The target is the twitching motility protein PilT from Oscillospiraceae.

Target sequence: MVKLIVGKKGTGKTKQLLDNIKVAVEKDNGSVIFINASDGRMYGVDLSVRLINAKEYTINNYNEFLCFISGASSQNYDITNIFIDGLFKIVGEDLGGLVGFVDGLTKISDKSGIDFTITVSADKQNIPEELYTYIN

Starting nanobody, numbered sequentially along the chain: EVQLLESGGGEVQPGGSLRLSCAASGFTISNDAMSWYRQAPGKQREWVSVILSSGITNYAESVKGRFTISRDNAKNTLYLQMSSLRAEDTAVYYCAKVDVGGGSNGTYYWGQGTLVTVKP

Backbone model:
């Protein structure tokens, strides 16, 4: 499953994501990964959460990020949830490419059972209508 | 090179049906999200339907229940089955591929379009 948390900067998207991470850790029988554009230790998430700073890797667009995520998921069969914050800081602001990104994540989710939750810093009206069913 | 070629447009009476086709080349349509858009004269292009690479489909509210998106992966062809057509469905219909590989620019690849006219 893929889920989007959409809103303008400062609307509490990161807090919503962190609340979802807490729930996943509490009920999860596998690994939870948190990917962002900086050192995730500053968010104070549970020590069991695996932190990835995407800026430490060569990720400049959605396709490179999908390849990175596919590679990470192939090494560990017990991943159940991947949470992504700061998407546009990782790949650049690209609302048009978001459909292809969500489609790629859906492929990974269907194959592996991994659930994805992503924050997107945008007005809902600017999200491609193809993706409205993914927005909570 | 990515190419999309729409066909199957024409004139139809209200309540009628048409099937649009989009022949794709330069990529495998089952690997990408594929959409239909339409543009009536003097209006902005509007989204109609999507089929994701997974096969998940979704529709604009104005066409839900009347239009069905599908694909034939062996023929590398996208379809839009339109039924219960109305005058407001008159538009040029475009097939679109969403570009994952270009990422930073959010580029859709567009066909040339096929005209659907629903006569009053």
């Amino acid at each position: 499953m893929v889920k989007l948390i959409v809103g303008k900067k400062g609307t509490g998207k990161t807090k919503q994501l962190l609340d979802n991470i807490k729930v996943a850790v509490e009920k999860d029988n596998g690994s939870v990964i948190f990917i962002n554009a900086s050192d995730g230790r500053m968010y104070g998430v549970d020590l069991s959460v695996r932190l990835i700073n995407a800026k430490e890797y060569t990720i400049n667009n959605y396709n490179e990020f999908l390849c990175f995520i596919s590679g990470a998921s192939s090494q560990n069969y017990d991943i159940t949830n991947i949470f992504i914050d700061g998407l546009f800081k990782i790949v650049g602001e690209d609302l048009g490419g978001l459909v292809g990104f969500v489609d790629g994540l859906t492929k990974i989710s269907d194959k592996s059972g991994i659930d994805f939750t992503i924050t997107v810093s945008a007005d809902k009206q600017n999200i491609p209508e193809e993706l409205y069913t993914y927005i909570n | 090179e990515v190419q999309l070629l729409e066909s199957g447009g024409g004139e139809v009476q209200p309540g009628g049906s048409l099937r649009l086709s989009c022949a794709a080349s330069g990529f495998t349509i089952s690997n990408d999200a594929m959409s239909w858009y339409r543009q009536a004269p003097g209006k902005q292009r509007e989204w109609v339907s999507v089929i994701l690479s997974s096969g998940i489909t979704n529709y604009a509210e104005s066409v839900k229940g009347r239009f069905t998106i599908s694909r034939d992966n062996a023929k590398n062809t996208l379809y839009l089955q339109m039924s219960s057509l109305r005058a407001e469905d008159t538009a040029v219909y475009y097939c679109a591929k969403v570009d994952v590989g270009g990422g930073s620019n959010g580029t859709y690849y567009w066909g040339q379009g096929t005209l659907v006219t629903v006569k009053p």

All structures and outcomes here are computed predictions, with no assay behind them.

The first design is Asn31Glu/Ile56Asn. In the starting binder, Asn31 of CDR1 makes a backbone hydrogen bond to target Lys107, and Ile56 of CDR2 grazes target Thr106 and Tyr134. The predicted outcome is no real change in binding. Glu31 only brushes Lys107, which gains a hydrogen bond from binder Ser53, and Asn56 stays peripheral. The new negative charge apparently finds no firm salt bridge. The starting sequence remains the template, the best design so far and the base for further mutations.

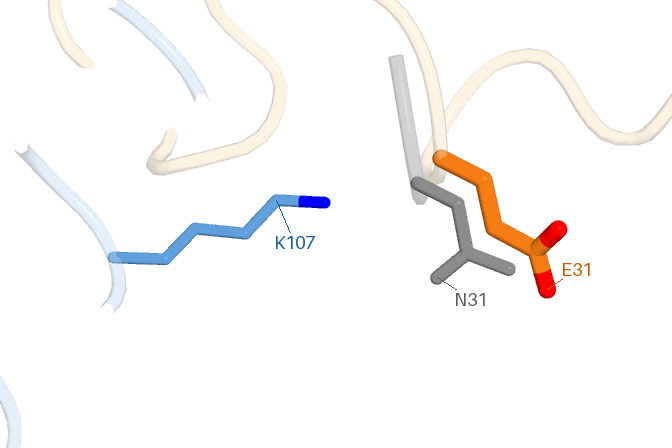
Asn31Glu beside target Lys107, with the old side chain gray, the new one orange and target residues blue. Throughout, dashed lines are the polar contacts of just the one model drawn; the text goes by what most predictions agree on, which may be fewer bonds.

Asn58His/Asn105Tyr changes CDR2 Asn58, which lightly touches target Glu130 and Thr133, and CDR3 Asn105, which grazes target Asp94. With both in place, the modelled binder appears to underperform the template. No reliable bound structure emerges. The larger rings may crowd the interface, but neither mutation can be singled out.

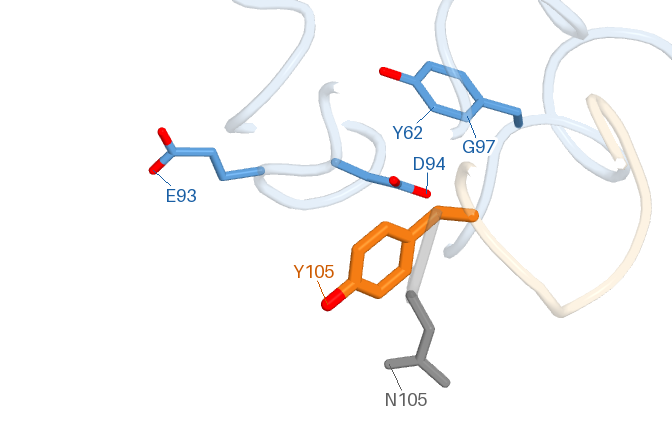
Asn105Tyr overlaid on the template's pose, near target Tyr62, Glu93, Asp94 and Gly97.

Gly101Ser/Gly103Phe replaces two CDR3 glycines, the first just reaching target Asn63 and the second target Asn61 and Asp94. Checked in silico, the pair looks like a downgrade. The binder's placement becomes uncertain, leaving no contacts to interpret. The loop may need the flexibility or small size of glycine at one of these sites.

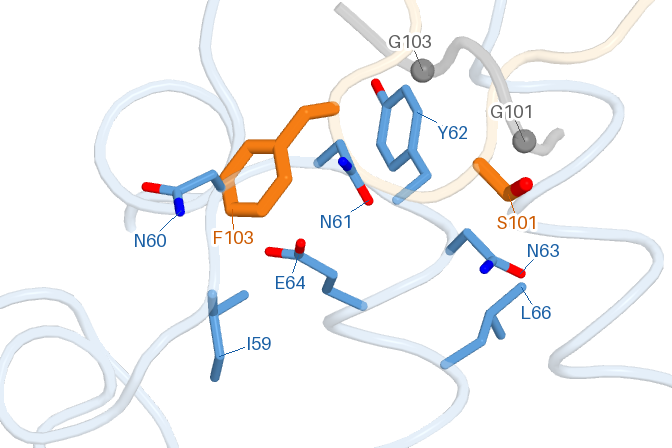
Gly101Ser/Gly103Phe overlaid on the template's pose, near target Asn61, Tyr62 and Asn63.

Asp32Asn/Asp99Gly removes two acidic side chains. Asp32 in CDR1 grazes target Asp103, and Asp99 in CDR3 grazes target Gly97. The pair seems to enhance predicted affinity and becomes the template. Asn32 still only brushes Asp103, Gly99 lightly touches target Gly97 and Gly100, and binder Asn31 loses its backbone bond to target Lys107. These contacts do not explain the gain. Less repulsion from an acidic target surface is plausible, though the two contributions cannot be separated.

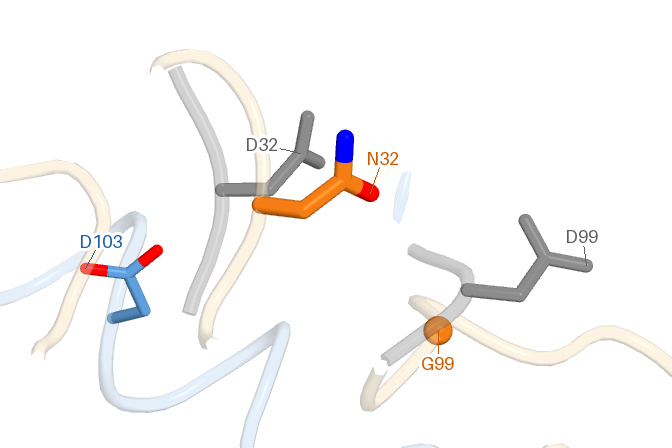
Asp32Asn/Asp99Gly, shown with target Asp103.

Ser54Ile alters a CDR2 serine in loose contact with Asp103, Thr106, Lys107 and Asp110 on a target helix. With this mutation, the binder is expected to bind much more tightly. Ile54 rests against Thr106, Lys107 and Asp110. Its branched hydrocarbon probably covers the nonpolar parts of these polar residues, filling space that serine leaves open. The mutation joins the template.

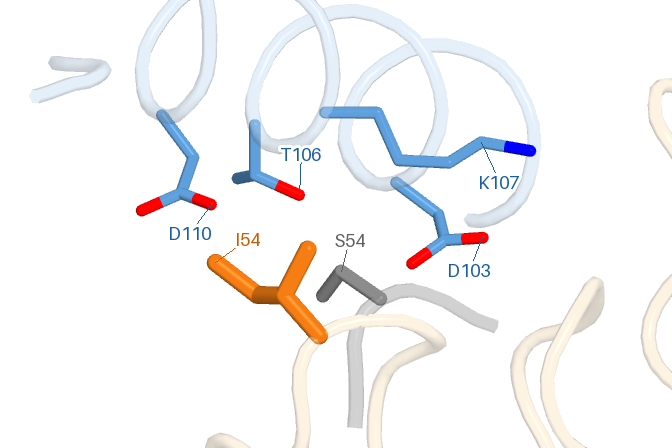
Ser54Ile beside target Asp103, Thr106, Lys107 and Asp110.

Val98Pro changes a CDR3 residue that lies against target Val99. This variant is predicted to bind more tightly than the template and replaces it. Pro98 keeps the Val99 contact. Farther along the binder loop, Gly106 gains a backbone hydrogen bond to target Asp94, also seen in the starting design, while Thr107 leaves target Gly96. Proline restricts the backbone and may steady a useful loop shape.

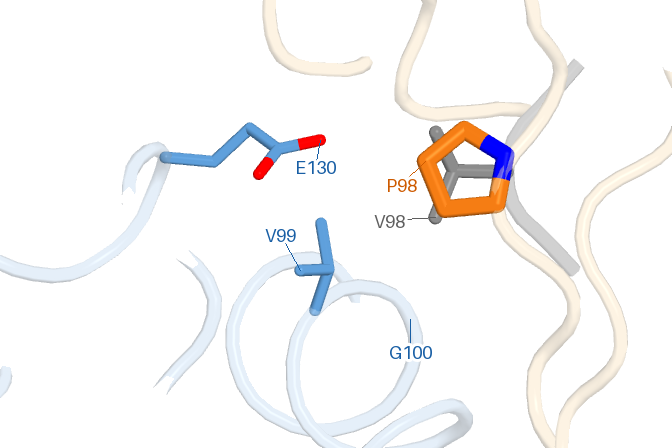
Val98Pro with target Val99, Gly100 and Glu130.

Gly101Asp puts a charge where the CDR3 glycine skims target Asn63, Asp94 and Gly97. The computed outcome is essentially unchanged binding, so the template stays. Asp101 only grazes Asn63, and binder Asn58 gains a hydrogen bond to target Thr133. Position 101 seems to tolerate a side chain, which suggests, without proving, that Phe103 is the larger problem in Gly101Ser/Gly103Phe.

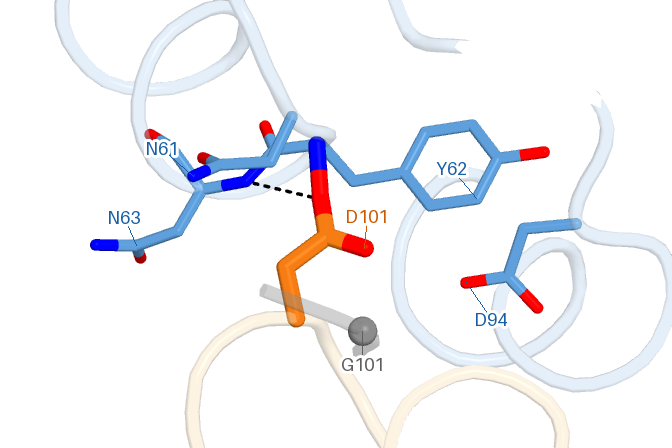
Gly101Asp near target Asn61, Tyr62, Asn63 and Asp94.

Ser53His/Gly103Leu spans two loops. CDR2 Ser53 hydrogen-bonds to target Asp103 through backbone and side chain and leans on target Lys107, while CDR3 Gly103 grazes target Asn61. With this pair in place, the modelled binder appears to fall far short of the template. His53 keeps the Asp103 bonds, and Leu103 just reaches target Asp94. However, binder Ile54 loses its packing against target Thr106 and Lys107, as does binder Asn58 against target Thr133. The bulkier histidine may displace CDR2, although Leu103 could also contribute.

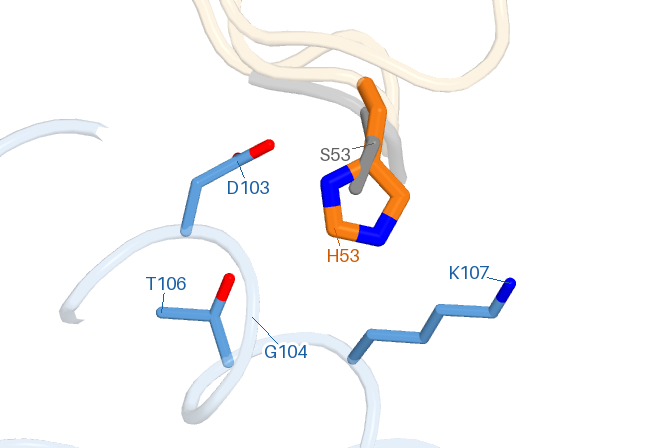
Ser53His beside target Asp103, Gly104, Thr106 and Lys107.

Val100Leu lengthens a CDR3 side chain that sits on target Gly100. Checked in silico, it looks like a wash and is not kept. Leu100 additionally reaches target Tyr62, Asn63 and Leu66. Binder Thr107 settles against target Gly96 and hydrogen-bonds to its backbone, but binder Gly106 loses its bond to target Asp94. The loop seems to trade one set of interactions for another.

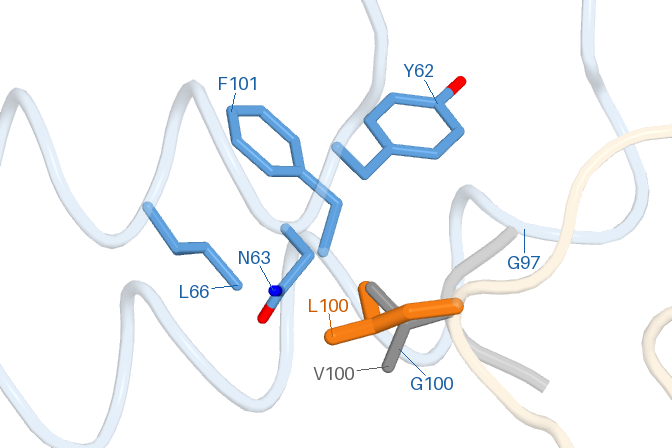
Val100Leu among target Tyr62, Asn63, Leu66 and Gly100.

Tyr108Gly removes a CDR3 side chain that lies against target Gly96 and Glu130 and hydrogen-bonds to the latter. The mutation seems to diminish predicted affinity. Gly108 makes no lasting target contact, and binder framework Tyr37 also loses its packing against Glu130. Tyr108 probably both holds this glutamate and supports the residues around it.

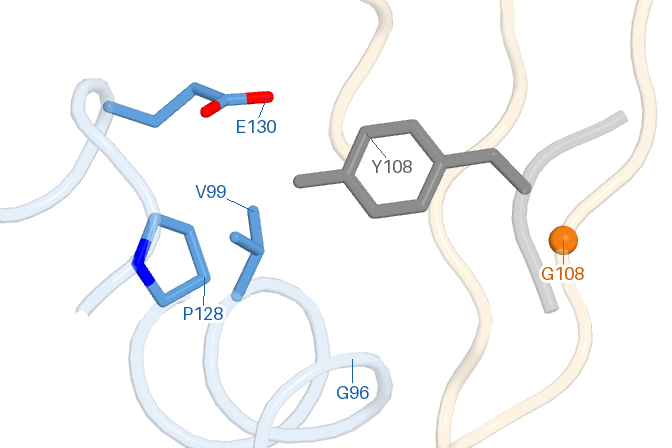
Tyr108Gly with target Gly96, Val99, Pro128 and Glu130.

Leu52His/Gly106Lys replaces CDR2 Leu52, which rests on target Asp103, and CDR3 Gly106, whose backbone bonds to target Asp94. With these mutations, the binder is expected to bind far less tightly. His52 instead contacts target Tyr134 and hydrogen-bonds to the backbone of target Glu130, while Lys106 finds no stable partner. Binder Thr107 gains packing against target Gly96, and binder Asn58 loses it against target Thr133. The new contacts apparently cannot replace the old ones, and either mutation could be responsible.

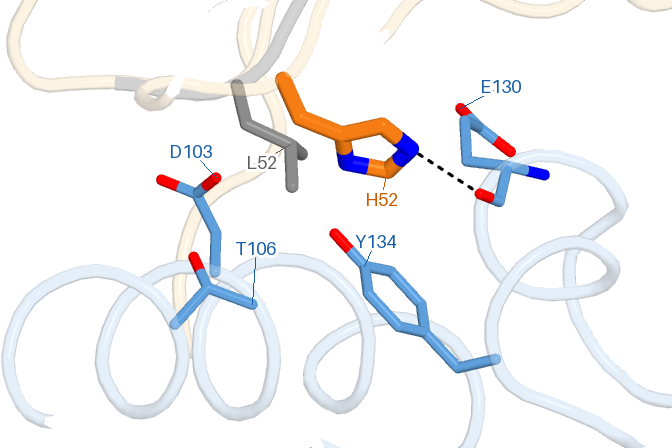
Leu52His among target Asp103, Thr106, Glu130 and Tyr134.

Asn32His changes the CDR1 residue at the edge of target Asp103. This variant is predicted to bind about as tightly as the template, which is retained. His32 is just as peripheral. Both residues are largely uncharged, so the result fits the idea of reduced repulsion without testing it directly.

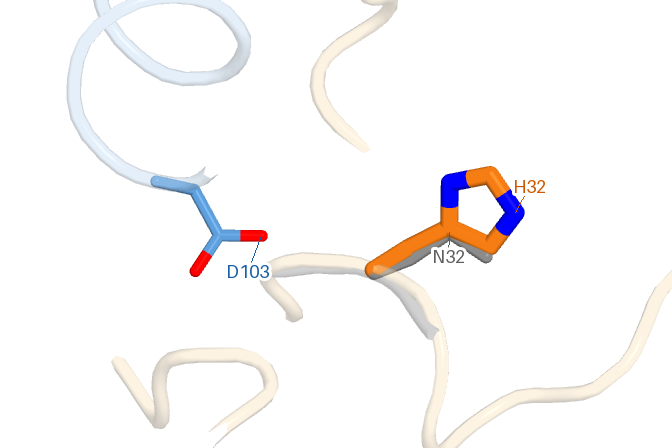
Asn32His beside target Asp103.

Ile54Thr/Asn105Asp alters the CDR2 residue lying against target Thr106, Lys107 and Asp110, and the CDR3 residue grazing target Asp94. The predicted outcome is a loss of binding. Thr54 keeps Thr106 and Lys107 but no longer packs against Asp110, and Asp105 stays close to Asp94. Reduced nonpolar coverage and repulsion between the aspartates are both plausible causes.

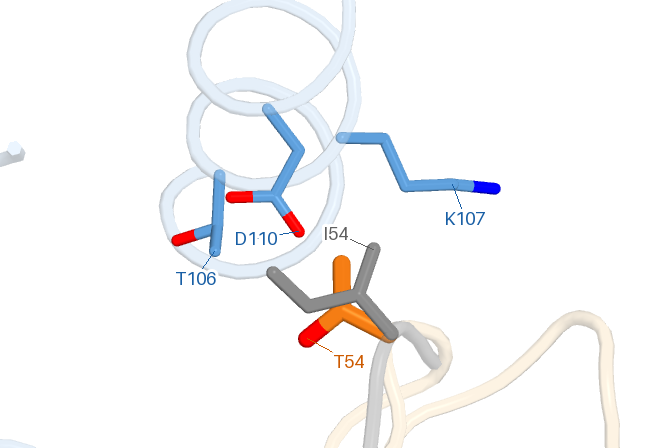
Ile54Thr beside target Thr106, Lys107 and Asp110.

Leu52Tyr/Ser53Lys changes neighboring CDR2 residues. Leu52 rests on target Asp103, while Ser53 hydrogen-bonds to it and contacts target Lys107. With both mutations in place, the modelled binder appears to underperform the template by a wide margin. No dependable binding geometry results. The larger side chains may not fit against the helix, and Lys53 could repel target Lys107.

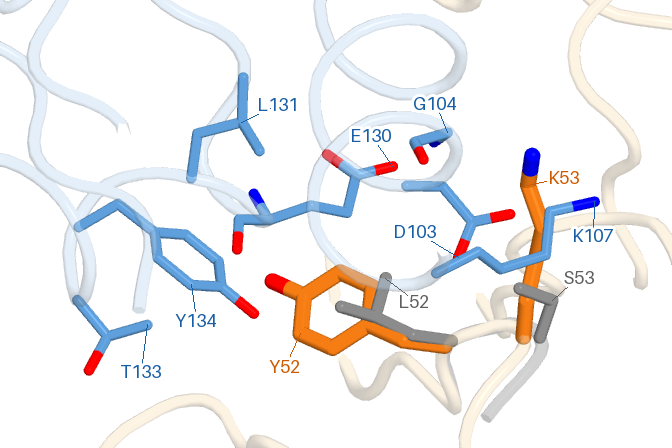
Leu52Tyr/Ser53Lys overlaid on the template's pose, near target Asp103, Lys107, Glu130 and Tyr134.

Leu52Tyr/Pro98Phe puts aromatic rings where CDR2 Leu52 meets target Asp103 and CDR3 Pro98 meets target Val99. Checked in silico, this looks like a major downgrade. The complex is too uncertain to assign contacts. Crowding at either site, or loss of proline's backbone restraint, could account for the result.

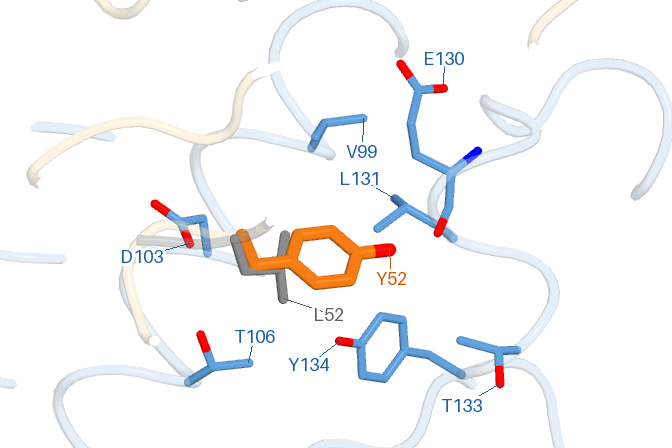
Leu52Tyr overlaid on the template's pose, near target Val99, Asp103, Glu130 and Tyr134.

The best design overall carries Asp32Asn/Ser54Ile/Val98Pro/Asp99Gly. It is predicted to bind far better than the starting nanobody, with a confidently modelled interface.

Final sequence: EVQLLESGGGEVQPGGSLRLSCAASGFTISNNAMSWYRQAPGKQREWVSVILSIGITNYAESVKGRFTISRDNAKNTLYLQMSSLRAEDTAVYYCAKPGVGGGSNGTYYWGQGTLVTVKP

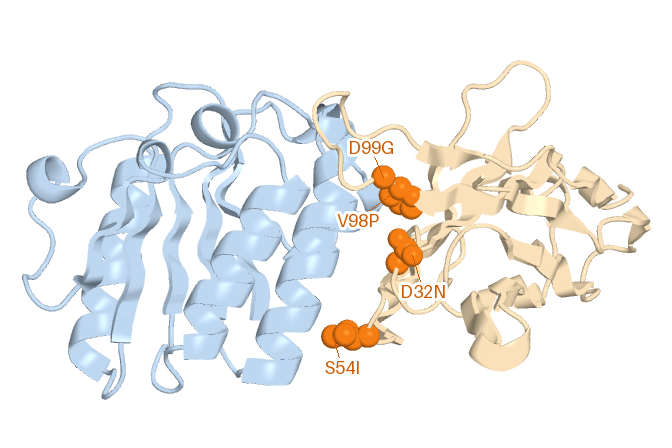
The final complex, with the target pale blue, the binder pale orange and side chains that differ from the start as orange spheres.

The predictions favor a binder that holds two target carboxylates, Asp103 and Glu130. Asp103 takes hydrogen bonds from the small binder residues Ala33 (through its backbone) and Ser53, with Leu52 alongside. Glu130 takes hydrogen bonds from the hydroxyl-bearing binder residues Ser35, Tyr37 and Tyr108, with Trp47 and Val50 packed nearby.

The clearest single gain comes from a branched hydrophobic side chain at binder position 54, covering target Thr106, Lys107 and Asp110. In CDR3, the predictions favor proline at 98 against target Val99 and tyrosine at 108, with Gly106 offering its backbone to target Asp94. Valine suffices at binder position 100, where leucine adds contacts without a predicted benefit. Removing the acids at binder positions 32 and 99 is favored as a pair, though an acid is tolerated at 101.

The predictions argue against stripping the side chain from binder Tyr108. They also disfavor designs with rings at binder position 52, larger residues at 53 or 103, or replacements for Asn105 or Gly106, although that evidence comes entirely from paired mutations.